# Shaping a nanobody against a nucleoside diphosphate kinase regulator

A loop proline stood out on this target, a nucleoside diphosphate kinase regulator from Bacillota: the starting nanobody surrounded it with side chains from CDR1, CDR3 and the framework. All structures and outcomes here were computed, and none was measured.

Target sequence: MRKEIFITASDKQKLEKLIMEASAYETYKKDNIKKLEEELQKATVVRQEKIPDNVVTMNSHVVLENMETGEKEDYTLVYPHDADVMNNKISIMAPIGTAMLGYQVDDIIEWPVPAGTIKFKILKIVFQPEANGNYEL

Starting nanobody: QVQLVESGGGLVQPGGSLRLSCAASGFTLTKYYMYWVRQAPGKGPEWLSHMSRSGDTPKYTDSVKGRFTISRDNAKNTLYLQMNSLKPDDTAVYYCVALLNLILRRGYWGQGTQVTVSS

Predicted complex (target, then binder):
């Protein structure tokens, strides 16, 4: 069975606008834009009041667990203007950001790292805007 | 200021041994995934060995497994690569790399130390 991913209707609308603007200004690599566009088309759209609280949405703060070592890495998935690598705020336009959107707690992301591939589990979502009643992010 | 400084390279005959050192300053080495990387002339980088932040899961690429040993001394904030049974194919510049995280690959590279294996 194909992995089902979820996105809020609000996030989808904002991301479609982002893709249009990014394409018009050529501010990102075309492969990255295409990848995000493909993910949006696959996603099951859910109203923001009904999105499960275990889904990675825009502005969610997630903990990833390296399944080989048990070590953890924290990230917040953000729109590009909020990106801040020093504070682990990952742009949705970065490949890992595109890969996380719409996934759920306990889902596994296989990711290339130096000297191989690591399975990262989405261990928990520390903060999801929708779970806290914030539908404007 | 953050720095990684490699040392211990040089000229050695086939079958010989060298120990490379990588002294870290400006950060605590145990907070990082530590790698040894080499680049031979005309080739891309080869990621040889690494150590997790805890230091309890050293890993090696097949070309060096059994001959090279990664280790660290936390009190000296220094990473080591013990290189035994050296071959001409091991000739390269060897770099120490510290990665804060694996996904963003945020971190630091040293300047490199030359290892030449020749009779």
């Amino acid at each position: 069975m194909r992995k089902e991913i979820f996105i809020t209707a609000s996030d989808k609308q904002k991301l479609e606008k982002l893709i249009m603007e990014a394409s018009a200004y050529e501010t990102y690599k075309k492969d990255n834009i295409k990848k995000l566009e493909e993910e949006l088309q696959k996603a099951t759209v859910v109203r923001q009041e009904k999105i499960p609280d275990n889904v990675v949405t825009m502005n969610s703060h997630v903990v990833l667990e390296n399944m080989e070592t048990g070590e953890k890495e924290d990230y917040t998935l953000v729109y590009p203007h909020d990106a801040d690598v020093m504070n682990n705020k990952i742009s949705i336009m970065a490949p890992i950001g595109t890969a996380m959107l719409g996934y759920q707690v306990d889902d596994i992301i296989e990711w290339p790292v130096p000297a191989g591939t690591i399975k990262f589990k989405i261990l928990k979502i520390v903060f999801q805007p929708e779970a806290n009643g914030n539908y404007e992010l | 200021q953050v720095q990684l400084v490699e040392s211990g390279g040089g000229l050695v005959q086939p079958g010989g041994s060298l120990r490379l050192s990588c002294a870290a300053s400006g950060f605590t080495l145990t907070k990082y995934y530590m790698y040894w990387v080499r680049q031979a002339p005309g080739k891309g980088p080869e990621w040889l060995s690494h150590m997790s932040r805890s230091g309890d899961t050293p890993k090696y690429t097949d070309s060096v497994k059994g001959r090279f040993t990664i280790s660290r001394d936390n009190a000296k904030n220094t990473l080591y690569l013990q290189m035994n049974s050296l071959k001409p194919d091991d000739t390269a510049v060897y770099y120490c790399v510290a990665l804060l995280n694996l996904i963003l690959r945020r971190g630091y590279w040293g300047q490199g130390t030359q290892v030449t294996v020749s009779s």

Numbering runs sequentially along each chain, without an antibody scheme. Besides that proline, P114, the target offered a hydrophobic patch around Y75, I96 and F120, and an acidic stretch with E68, E71 and E73. Each candidate made one replacement in the current lead, the best design up to that point.

## CDR3 and the surrounding loop contacts

So here's the deal with R to Q at position 105: it was predicted to bind better than the start. Glutamine kept the hydrogen bond to the target's P112 backbone and the packing against P114, but lost V113. Meanwhile, the binder's I103 gained contact with target L64 and W111, including a backbone hydrogen bond to the latter, suggesting a better-seated CDR3. This became the current lead.

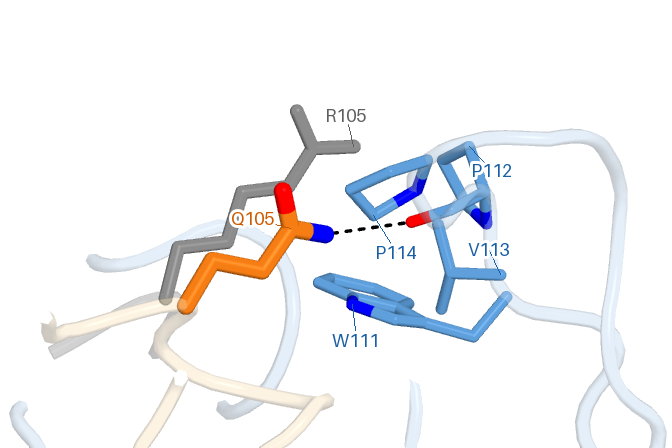
R to Q at position 105, with the old side chain gray, the new one orange and target W111 through P114 blue. Each close-up shows one of several predicted models, with close polar atoms joined by dashes; the description keeps to bonds found in a majority of the models.

What I to K at position 103 produced was far weaker predicted binding. Isoleucine had nestled among target L64, Y75, I96, W111 and F120, whereas the lysine candidate had no reliable placement. Burying a charge there was probably too costly.

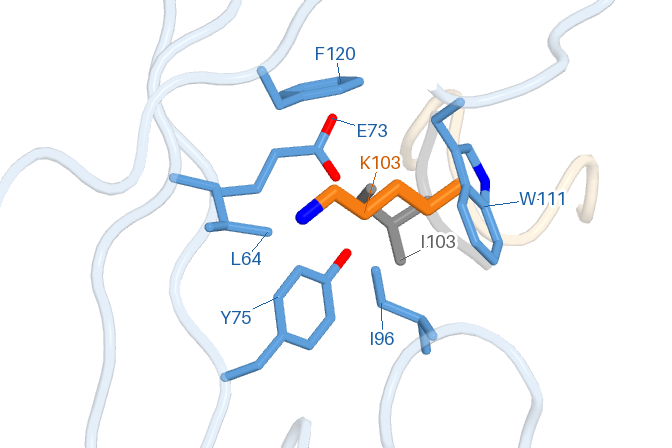
I to K at position 103, overlaid on the lead's pose beside target Y75, W111 and F120.

Binding-wise, T to V at position 57 was essentially unchanged in the prediction. This CDR2 threonine had touched target T69, while valine made no lasting contact, so that interaction seemed dispensable. The lead kept threonine.

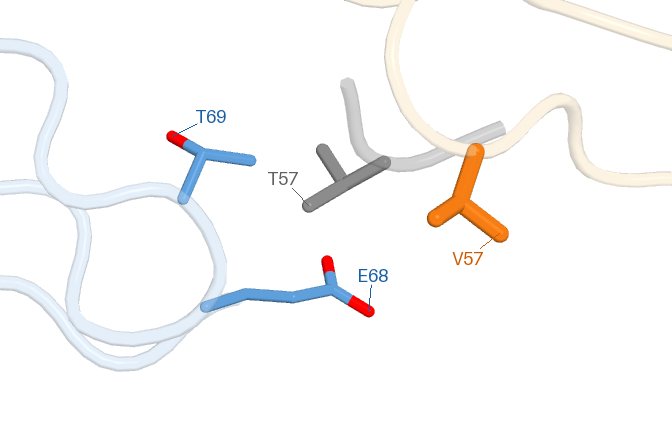
T to V at position 57, near target E68 and T69.

Carrying I to N at position 103, the binder was predicted to bind far worse than the current lead. Isoleucine's fit in the hydrophobic patch gave way to no convincing bound arrangement. Asparagine is neutral, so even uncharged polarity appeared unwelcome.

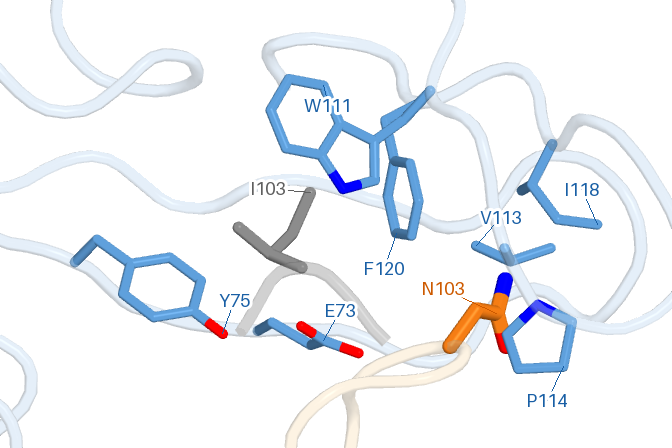
I to N at position 103, superimposed on the lead's pose near target Y75, W111 and F120.

With Y to I at position 35, the story was worse predicted binding. The CDR1 tyrosine had rested against target P114. Isoleucine did not hold that contact, and the binder's L99 lost it too. Aromatic rings stack well on proline, which may explain the preference.

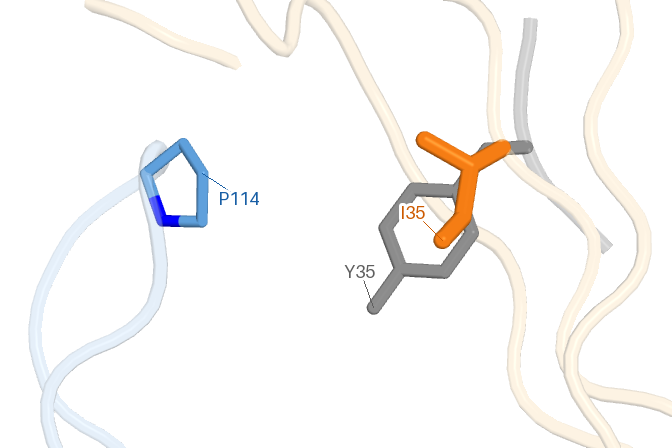
Y to I at position 35, beside target P114.

Replacing L with P at position 104 produced much weaker modelled binding. Leucine had lain against target Y75 and I90, but the proline candidate could not be placed confidently. Proline restricts the backbone and may have distorted CDR3.

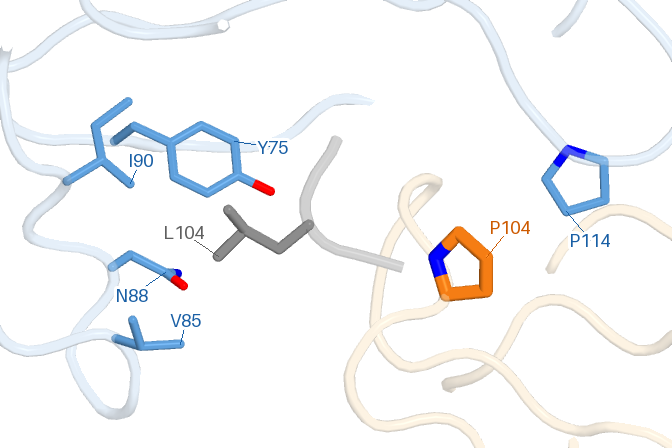
L to P at position 104, laid onto the lead's pose near target Y75 and I90.

In terms of predicted binding, I to E at position 103 was severely impaired. No dependable complex emerged. Glutamate would have put a negative charge in isoleucine's nonpolar pocket, close to the target's acidic E73, and both features were probably unfavorable.

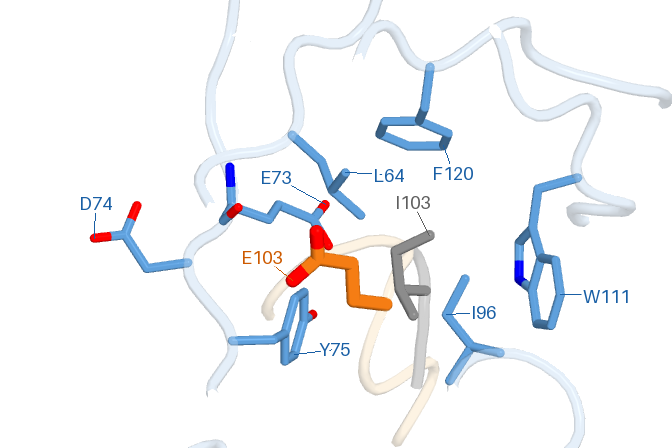
I to E at position 103, overlaid on the lead's pose among target E73, Y75 and W111.

With L to Y at position 102, the binder was expected to bind far worse than the current lead. Leucine had packed against target V113 and F120. Tyrosine kept the backbone hydrogen bond to target E73 but met N66, E68, I118 and the K119 backbone instead. The binder's Y35 and W47 also came off target P114, suggesting that the larger ring shifted the whole fit.

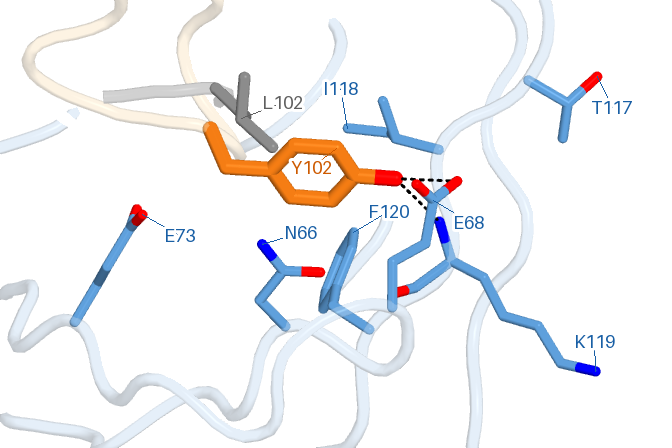
L to Y at position 102, with target N66, E68, I118 and F120.

## CDR2 and the acidic stretch

Here's how P to I at position 58 went: it was predicted to bind better. Neither residue touched the target steadily, and the only new contact was the binder's K59 against target E68. The contacts did not really explain the gain, though removing proline may have relaxed the neighboring backbone. This became the current lead, carrying both Q105 and I58.

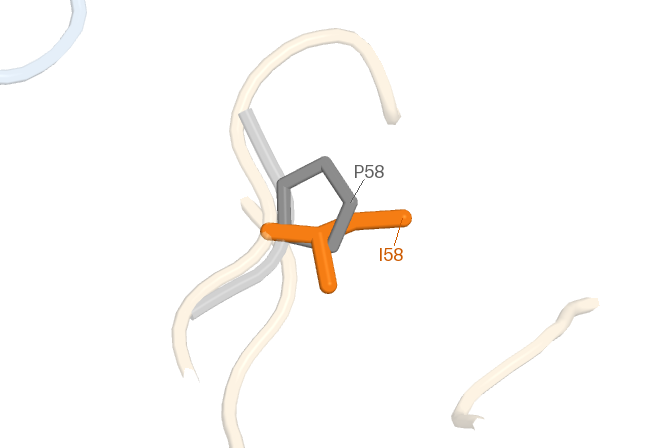
P to I at position 58, with no target residue close enough to draw.

What S to Y at position 54 gave was weaker computed binding. Serine had hydrogen-bonded to target E71 through both backbone and side chain. Tyrosine kept the backbone bond but traded the other for packing, and the binder's D56 ended up near the like-charged E71. A small hydroxyl apparently suited that carboxylate better.

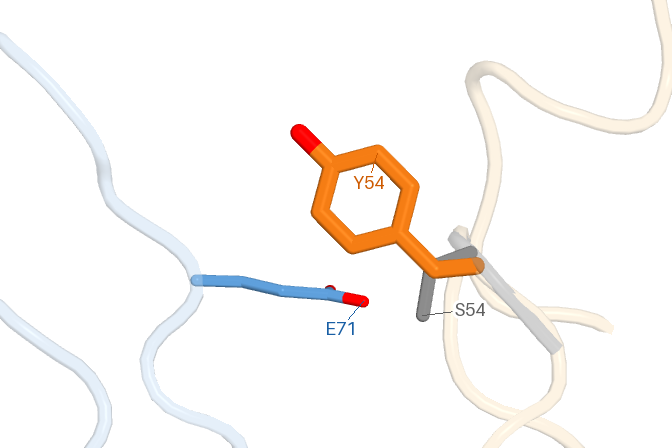
S to Y at position 54, beside target E71.

Binding-wise, R to T at position 53 was predicted to be impaired. Arginine had reached past target E71 to hydrogen-bond with the K72 backbone and form a salt bridge with E73. Threonine lost both, probably for lack of length and charge. It added a hydrogen bond to E71, but the binder's S54 gave one up.

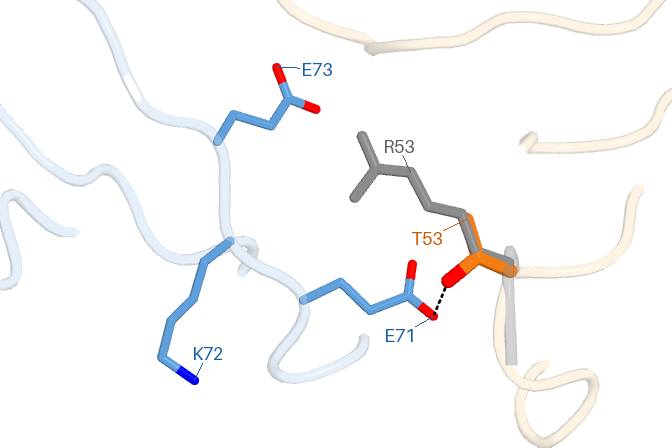
R to T at position 53, with target E71, K72 and E73.

## The CDR3 and CDR2 sides of the site

Carrying L to Y at position 102, this time alongside I58, the binder was predicted to bind far worse than the current lead. Leucine had touched target V113 and F120 while its backbone bonded to E73 and W111. With tyrosine, no trustworthy pose was found, again suggesting too little room.

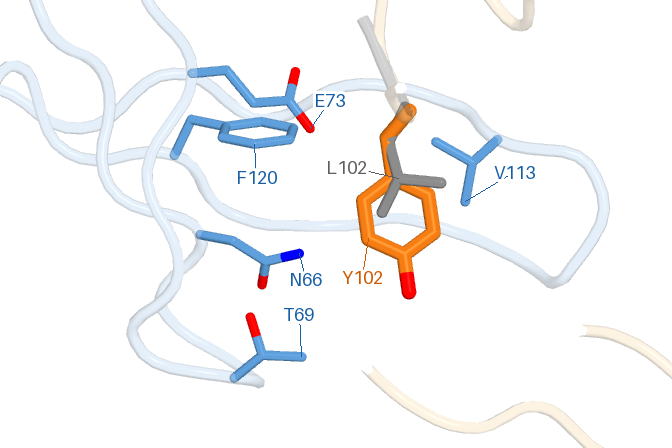
L to Y at position 102, near target E73, V113 and F120.

The deal with R to Y at position 53 was worse predicted binding. Tyrosine preserved the contacts with target E71 but not those with K72 and E73. A neutral ring seemed a poor substitute for a positive charge on this acidic surface.

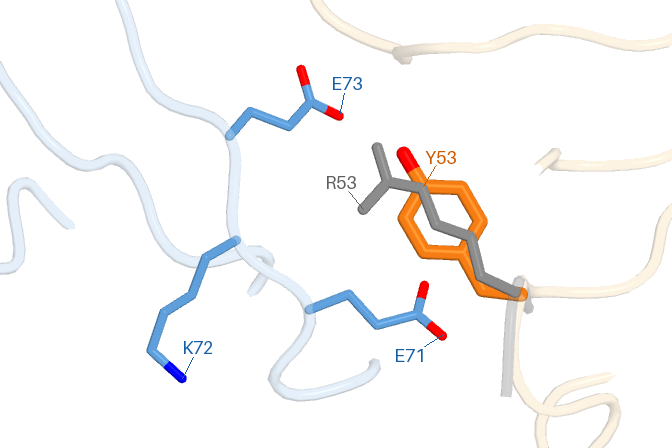
R to Y at position 53, beside target E71, K72 and E73.

Replacing R with W at position 106 produced weaker modelled binding. This CDR3 arginine had spanned target V85 and M86, while tryptophan touched only M86. The flexible chain may have followed that loop better than a rigid ring could.

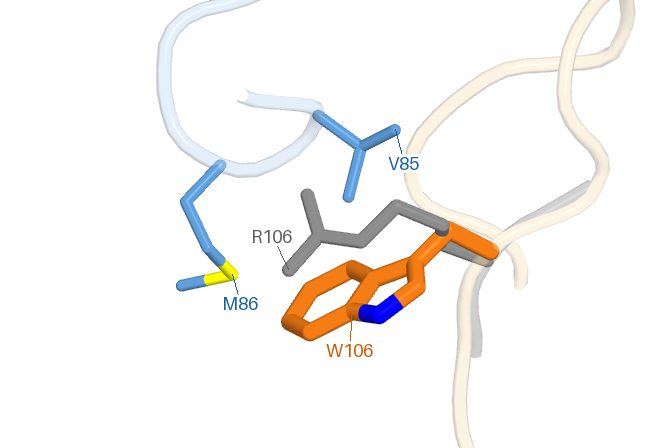
R to W at position 106, with target V85 and M86.

As for predicted binding, L to N at position 104 was impaired. Leucine's packing against target Y75 and I90 dwindled to glancing contact with Y75, V85 and N88. As with proline, losing leucine's nonpolar reach probably mattered.

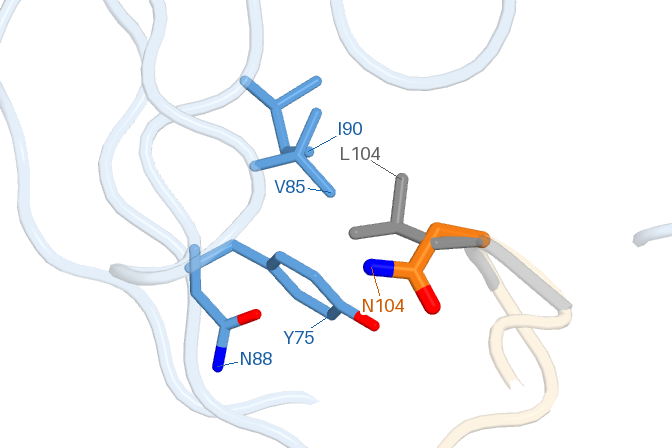
L to N at position 104, near target Y75, V85, N88 and I90.

With R to W at position 53, the binder was expected to bind worse than the current lead. Tryptophan lay against target E71 and K72 but lacked the K72 hydrogen bond and the E73 salt bridge. The binder's K59 formed a salt bridge with target E68, as in the other replacements here, which evidently did not compensate.

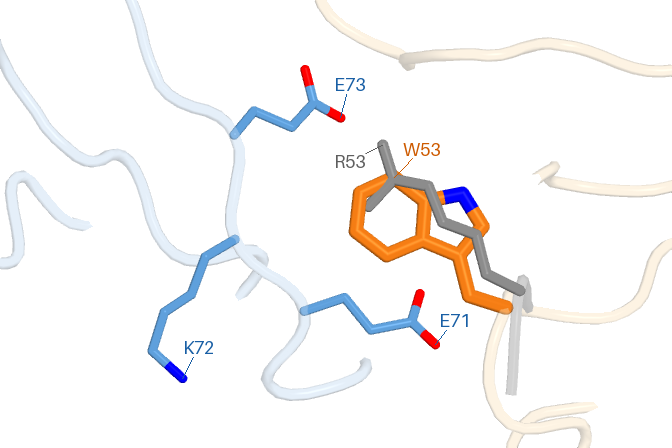
R to W at position 53, alongside target E71, K72 and E73.

Here's the deal with I to L at position 103: it was predicted to bind worse. Leucine touched the same hydrophobic residues, yet the backbone hydrogen bond to target W111 disappeared, and the binder's L102 lost target V113. The pocket seemed sensitive to branching as well as greasiness.

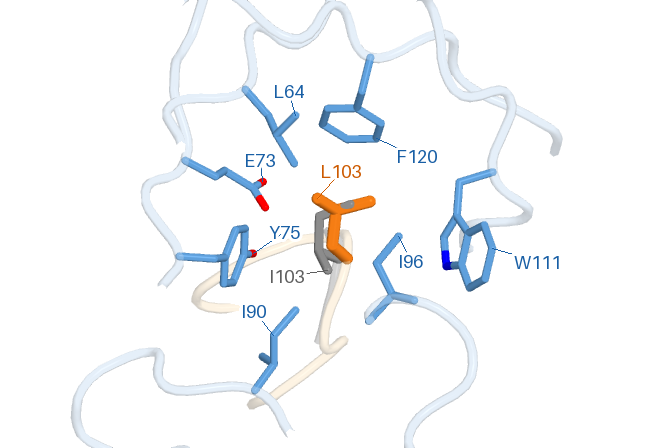
I to L at position 103, among target L64, Y75, I96, W111 and F120.

## The whole interface

The best design combined R to Q at position 105 with P to I at position 58. It was predicted to bind far better than the start, with moderate confidence in the modelled interface.

Final nanobody: QVQLVESGGGLVQPGGSLRLSCAASGFTLTKYYMYWVRQAPGKGPEWLSHMSRSGDTIKYTDSVKGRFTISRDNAKNTLYLQMNSLKPDDTAVYYCVALLNLILQRGYWGQGTQVTVSS

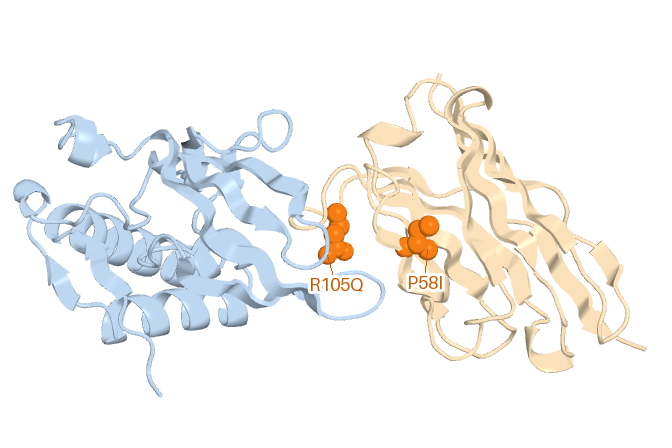
The final complex, with the target pale blue, the binder pale orange and its replaced side chains, I58 and Q105, as orange spheres.

The predictions favored an aliphatic CDR3 core on the target's hydrophobic patch: leucine at binder position 102, isoleucine specifically at 103 and leucine at 104. Beside it, they preferred glutamine to arginine at 105 and arginine to tryptophan at 106. Against target E71 and E73, they favored a long, positive side chain at binder position 53 and a small hydroxyl at 54. They also favored the binder's aromatic Y35 against target P114, and isoleucine over proline at 58, despite its lack of steady contact.

The main things to avoid, by these predictions, were charge or polarity at binder position 103, tyrosine at 102 and proline at 104. Asparagine at 104, neutral residues at 53 and a bulky ring at 54 carried smaller but clear predicted costs.